# Editing a minibinder against a bacterial DUF3052 domain-containing protein

Target sequence: MQTAGYSGTPLAKKLGIKAGFKVMLVNAPEYYPDLFTDLPPDIVFVNDAHQLKDLIHIFVDDKAGYLAQLPLIKTQIVQNGSIWVSWPKKASKIKTDITEDVIRNYALQTGLVDVKVCAVNEVWSALKLVIRLADRK

Starting binder: GIKTVTMKAVPYDENGPDEDPRDEYYNFNNVPATTLEDAIYLMAEVIDLEGIYYLEITATDEDGNETTYYFLVFVKENGEPGDFDVTYEEVDN

Computed backbone of the complex, before any changes:
């Protein structure tokens, strides 16, 4: 599928992962690498909290976990970097107190803004958070 | 005049906007804007995939009155990475 409109776009392109990116994964499913057909080969996965990342992808299934983690990981992206927050789709039937609105509302309080939604797979949705343009240094 | 906008862009094709758009879309919620043109350009800055999008803008004035506008937005890569040519036209709902 080569259309821009529907579930045919490869996942790395949807997430904006580019060559040379430093990427951090938080609570990602063990099959995370298998989600990609188009992952650039020069990606550097980092976990060091003192190293700035181009992209962080965090998976959360409860509100308390999300609220605890977001302020910490916000300090770990470059000014034009992104945080993708993944949460279970309603169709997955996983019980959770986290929703898109919960993610957005808290992100706004921490100085992030949501700009994009996409699906990761049949279980996980993802919301893209960025540093507000006016706040970038 | 316009004070804030809430807007959402979903994929669009010859069958209309995606009826189950939760899979992939772009958005802004209650962000400052003074004109519809400024709002459209703000959305254009975050759209990162070439395609056609159905854009809904709900503009809120200083008195809290809301008006909703609809656009088709045409996004095409212009040959430089991450650089897009964007055109748009207002449409009916």
């Amino acid at each position: 599928m080569q259309t821009a409109g529907y579930s045919g776009t490869p996942l790395a392109k949807k997430l904006g992962i580019k060559a040379g990116f430093k990427v951090m994964l938080v609570n990602a499913p063990e099959y995370y690498p298998d989600l990609f057909t188009d992952l650039p080969p020069d990606i550097v996965f980092v976990n060091d909290a003192h190293q700035l990342k181009d992209l962080i992808h965090i998976f959360v299934d409860d509100k308390a976990g999300y609220l605890a983690q977001l302020p910490l990981i916000k300090t770990q992206i470059v000014q034009n970097g992104s945080i993708w927050v993944s949460w279970p789709k309603k169709a997955s039937k996983i019980k959770t107190d986290i929703t898109e609105d919960v993610i957005r509302n808290y992100a706004l309080q921490t100085g992030l803004v949501d700009v994009k939604v996409c699906a990761v797979n049949e279980v996980w949705s993802a919301l893209k958070l960025v540093i507000r343009l006016a706040d970038r240094k | 005049g316009i004070k804030t906008v809430t807007m959402k862009a979903v994929p669009y094709d010859e069958n209309g906007p995606d009826e189950d758009p939760r899979d992939e879309y772009y958005n802004f919620n209650n962000v400052p804007a003074t004109t519809l043109e400024d709002a459209i350009y703000l959305m254009a800055e975050v759209i990162d995939l070439e395609g056609i999008y159905y854009l809904e803008i709900t503009a809120t004035d200083e008195d809290g009155n809301e008006t909703t506008y609809y656009f088709l937005v045409f996004v095409k890569e212009n040959g430089e990475p991450g650089d897009f040519d964007v055109t748009y036209e207002e449409v009916d709902n």

All structures and outcomes here were computed rather than measured, and real binding may differ.

## Tyrosine at 24, alanine at 26

The first trial put tyrosine in place of the binder's Glu24, which grazed the target around Tyr6 and Lys14, and alanine in place of Tyr26, which lay against target Lys116. Given these edits, the model expected greatly diminished binding. No reliable pose emerged, perhaps because the ring against Lys116 was gone, though either edit could be responsible. The starting binder remained the template, the best design so far.

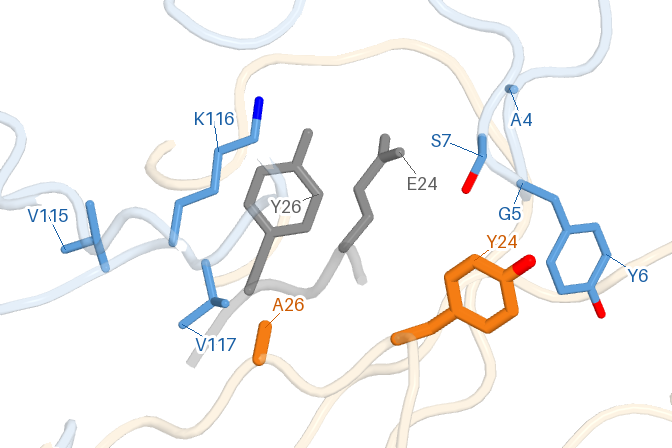
Glu24Tyr and Tyr26Ala laid onto the template's pose near target Tyr6 and Lys116, with old side chains gray, new ones orange and target residues blue. The close-ups each come from a single predicted structure, whose polar contacts are dashed; some don't hold up in repeat predictions, and the text doesn't count them.

## Threonine at 49

Threonine went in place of Leu49, a loop residue resting on target Thr9 and Lys13. The binder ended up weaker in the prediction. Its placement was uncertain, and threonine may be too short and polar for this patch.

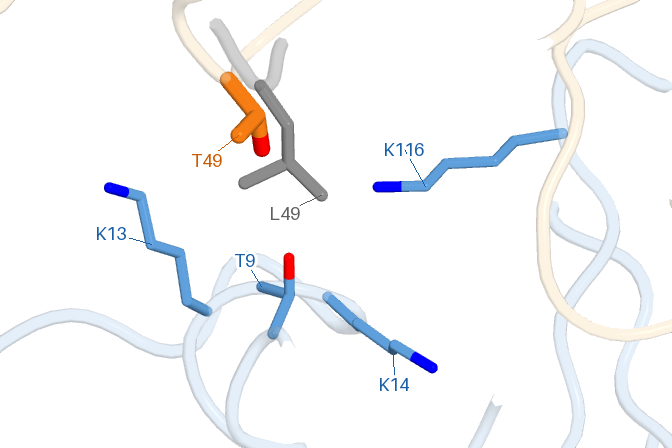
Leu49Thr beside target Thr9 and Lys13.

## Isoleucine at 25, methionine at 28

Isoleucine went in place of Tyr25, which hydrogen-bonded to target Glu100 and leaned on Val117, and methionine in place of Phe28, which touched target Val115. The variant was expected to roughly equal the template in binding, and was not kept. Those side-chain contacts disappeared, but Ile25 retained the backbone hydrogen bond to Val117. New contacts from binder Asp23, including a salt bridge to target Lys14, may have compensated.

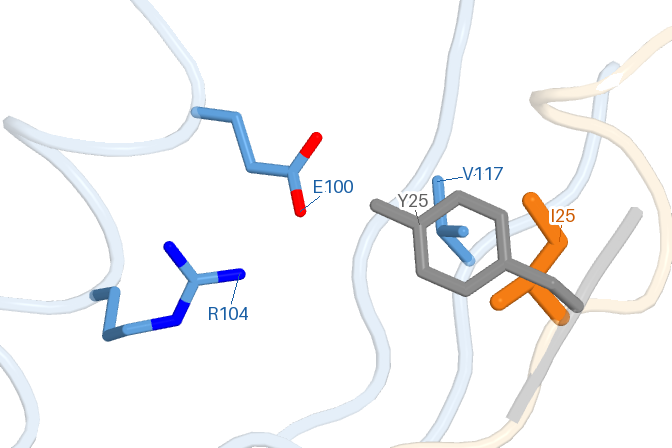
Tyr25Ile near target Glu100, Arg104 and Val117.

## Isoleucine at 53

This trial put isoleucine in place of Tyr53, a strand residue with no steady target contact. Compared with the template, it showed a large loss of predicted affinity. The model could not place it confidently. Contacts do not explain this, although the tyrosine might support the binder's own fold.

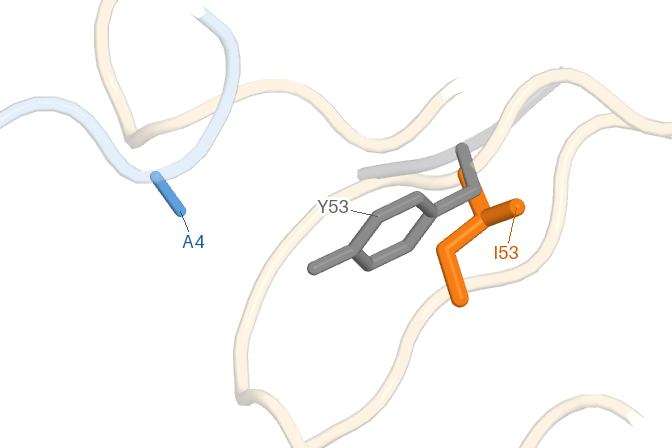
Tyr53Ile laid onto the template's pose, with target Ala4.

## Serine at 13, valine at 25

Serine went in place of Asp13, a loop residue touching target Tyr6, and valine in place of Tyr25, the partner of target Glu100 and Val117. This variant was a much weaker predicted binder than the template. It had no dependable pose, and this trial alone could not separate the edits.

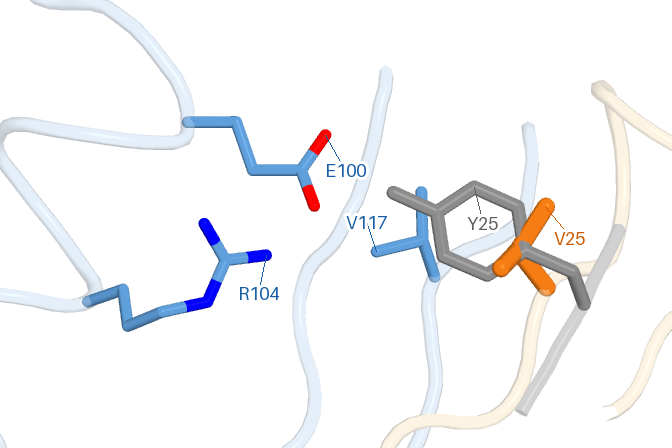
Tyr25Val facing target Glu100, Arg104 and Val117.

## Serine at 25, isoleucine at 26

Next came serine in place of Tyr25 and isoleucine in place of Tyr26, strand neighbors that together contacted target Glu100, Lys116 and Val117. Given both, the model expected sharply reduced binding. It settled on no clear pose, possibly because removing both rings left too little surface for packing.

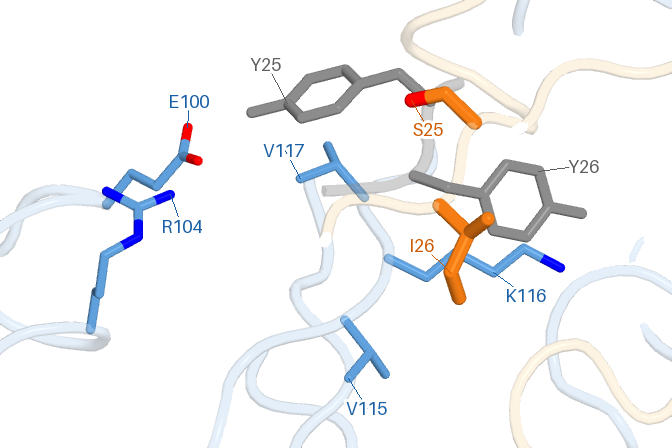
Tyr25Ser and Tyr26Ile near target Glu100, Lys116 and Val117.

## Tyrosine at 11, methionine at 46

Tyrosine went in place of Pro11, which met target Tyr6 from a strand, and methionine in place of Val46, which met target Val115 from the helix. With these swaps, predicted binding ended up weaker. The pose was unreliable; either larger side chain might have crowded the interface.

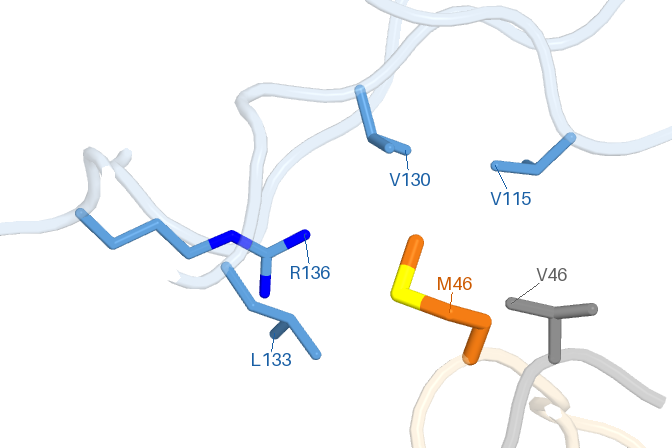
Val46Met near target Val115 and Leu133.

## Valine at 25

Valine in place of Tyr25 was now tried alone, opposite target Glu100 and Val117. The variant was expected to fall far short of the template in binding. No trustworthy pose appeared, so valine did harm even without the edit at 13. Since isoleucine had been tolerated alongside Met28, this position may need bulk more than a hydroxyl.

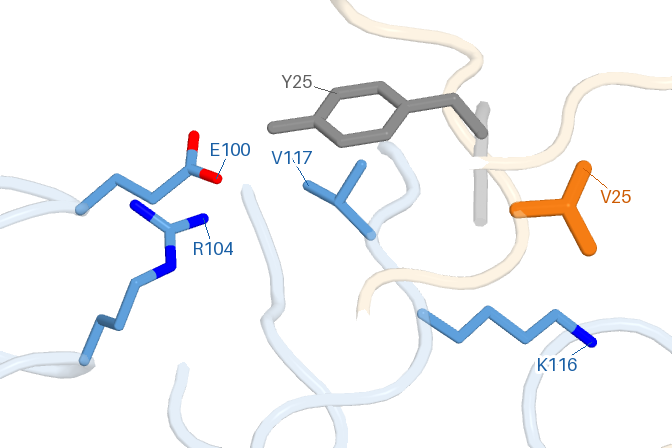
Tyr25Val with target Glu100, Lys116 and Val117.

## Glutamine at 27

Glutamine went in place of Asn27, a strand residue that hydrogen-bonded to target Asp114 and paired with the backbone of Val115. Compared with the template, this binder showed a gain in predicted affinity, and it became the new template. Gln27 kept those bonds and took over the hydrogen bond to target Glu100 from binder Tyr25. Its extra methylene probably let the amide span both acidic residues.

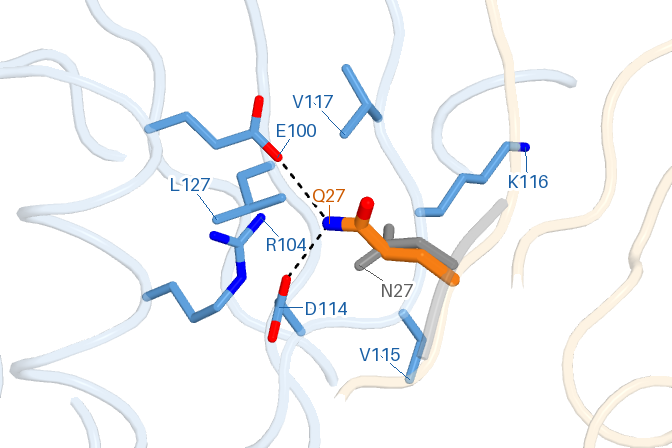
Asn27Gln near target Glu100, Asp114 and Val115.

## Glutamate at 46

This trial put glutamate in place of Val46, the helix residue against target Val115. The variant was a weaker predicted binder than the template. Glu46 still touched Val115, but binder Asp48 lost the salt bridge it made to target Lys128 in the template. A charge probably suited this hydrophobic spot poorly.

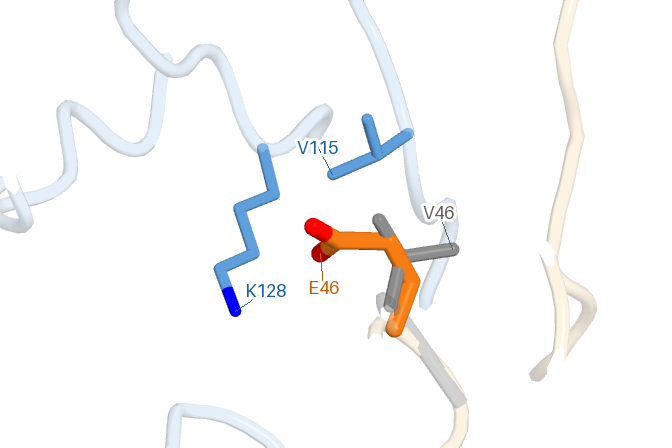
Val46Glu beside target Val115 and Lys128.

## Aspartate at 14 and 24

Aspartate went in place of both Glu14, which had no steady target contact, and Glu24, which now rested on target Lys14. Given these loop edits, the model expected improved binding, and both were carried forward. Asp24 stayed against the lysine, and Asp14 made no lasting contact. Elsewhere, binder Phe28 gained packing against target Val113, while binder Asp23 lost its backbone bond to target Ala119. The benefit may have been indirect and cannot be assigned to either edit.

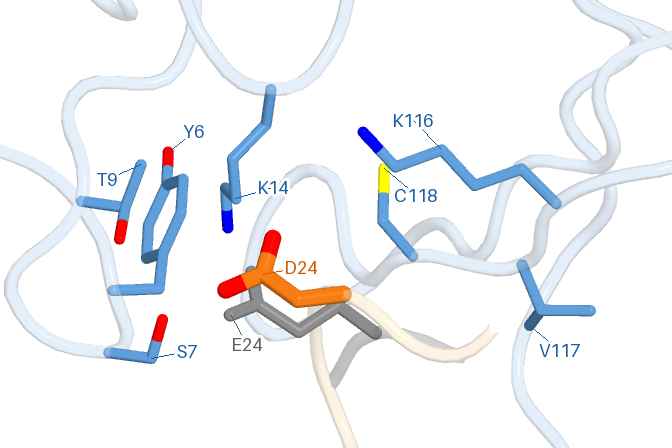
Glu24Asp among target Ser7, Thr9 and Lys14.

## Valine at 28, phenylalanine at 49

Valine went in place of Phe28, which covered target Val113 and Val115, and phenylalanine in place of Leu49, which touched target Thr9 and Lys13. The binder ended up far weaker in the prediction. With no credible pose, lost packing at 28 and crowding at 49 both remained possible causes.

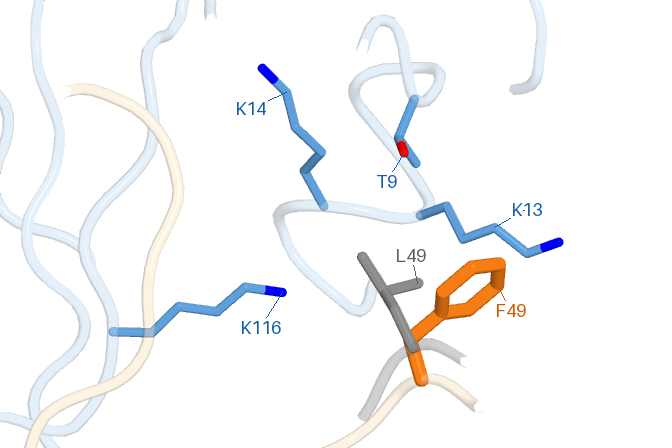
Leu49Phe beside target Thr9 and Lys13.

## Glycine at 22, serine at 29

Glycine went in place of Arg22, which brushed target Cys118 and Ala119, and serine in place of Asn29, which lay against target Arg104 and hydrogen-bonded to Asp114. The variant was expected to fall short of the template in binding. Gly22 held no steady contact and Ser29 only skimmed its partners, suggesting serine was too short, though glycine may also have loosened the loop.

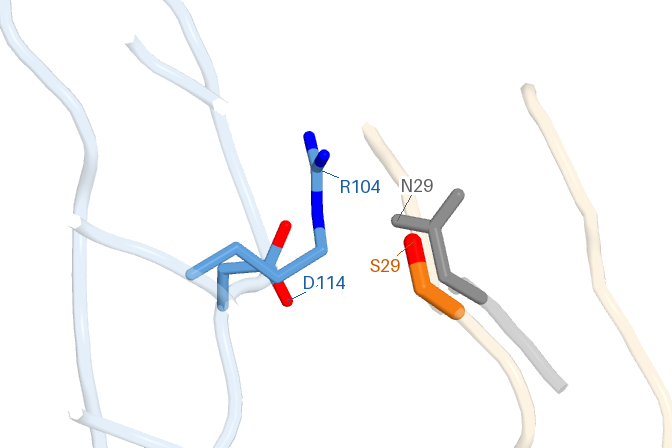
Asn29Ser near target Arg104 and Asp114.

## Aspartate at 22, glutamate at 24

Aspartate went in place of Arg22, still only grazing target Cys118 and Ala119, and glutamate returned in place of Asp24, against target Lys14. This variant was a stronger predicted binder than the template and replaced it. Asp22 formed a salt bridge with target Lys89 and a backbone hydrogen bond with Ala119. Glu24 hydrogen-bonded to target Ser7 and Thr9 while lying against Lys14 and Lys116. Better charge pairing and longer reach may both have helped.

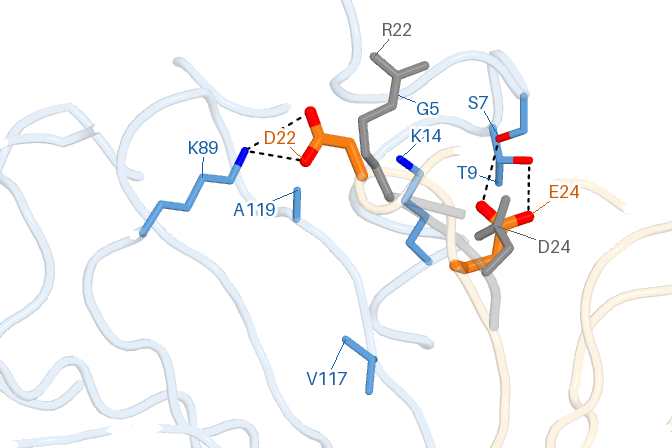
Arg22Asp and Asp24Glu with target Ser7, Thr9, Lys89 and Ala119.

## Serine at 22, arginine at 28

Serine went in place of Asp22, the partner of target Lys89 and Ala119, and arginine in place of Phe28, over target Val113 and Val115. Given the pair, the model expected diminished binding. Ser22 merely brushed target Val117, and Arg28 scarcely met Val115. Losing the salt bridge, the hydrophobic packing or both probably explained the decline.

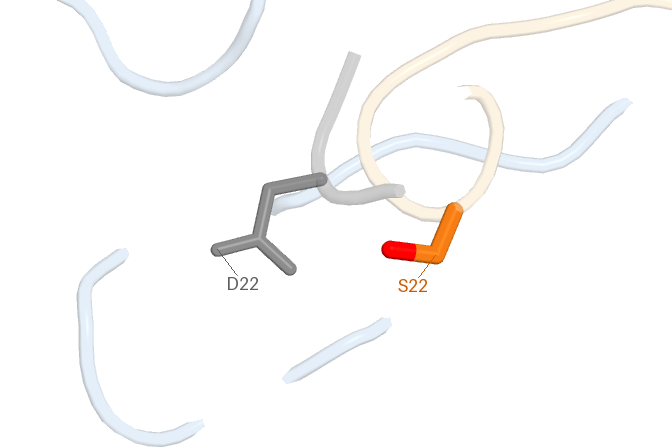
Asp22Ser, with the old binder laid onto the new pose.

## Methionine at 27

Methionine went in place of Gln27, which bridged target Glu100 and Asp114. Compared with the template, this binder showed a loss of predicted affinity. Met27 kept the backbone bond and lay along target Val115, Lys116 and Val117, but that packing apparently could not replace the amide's hydrogen bonds.

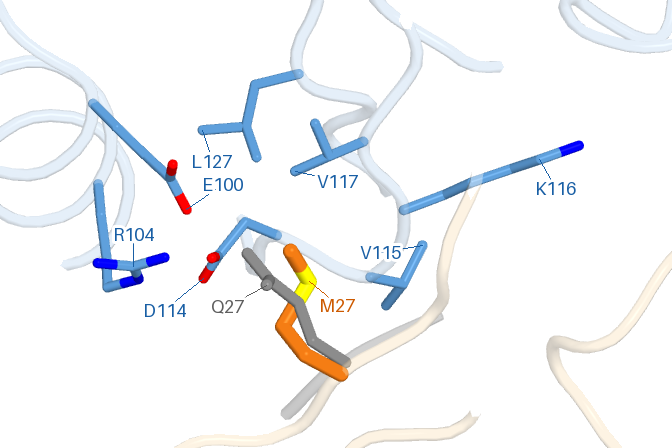
Gln27Met near target Glu100, Asp114 and Val115.

## What this target wants

The best design came from the trial pairing Asp22 with Glu24, and its predicted binding was far better than the starting binder's. It carried aspartate in place of Glu14 and Arg22, and glutamine in place of Asn27.

Final binder: GIKTVTMKAVPYDDNGPDEDPDDEYYQFNNVPATTLEDAIYLMAEVIDLEGIYYLEITATDEDGNETTYYFLVFVKENGEPGDFDVTYEEVDN

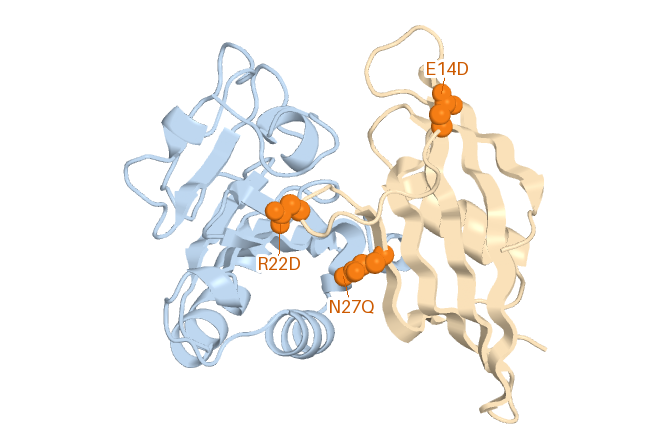
The final complex, with the target pale blue, the binder pale orange and side chains that differ from the start as orange spheres.

The predictions favor a binder strand, residues 25 to 29, paired with the target's backbone at Val115 and Val117. Along it, they favor bulk at 25, tyrosine at 26 against target Lys116, and phenylalanine at 28 over target Val113 and Val115. Amides suit the polar sites: glutamine at 27 for target Glu100 and Asp114, and asparagine at 29 for target Arg104 and Asp114.

Around that strand, they favor acidic residues facing target lysines: Asp22 at Lys89, Glu24 at Lys14, and Asp48 at Lys116 and Lys128. Binder Val46 and Leu49 add nonpolar packing against target Val115 and Lys13, respectively.

Single edits argue against valine at 25, methionine at 27, glutamate at 46, threonine at 49 and isoleucine at 53. The preferences at 22, 24, 26, 28 and 29 are less certain, because those positions only changed alongside others.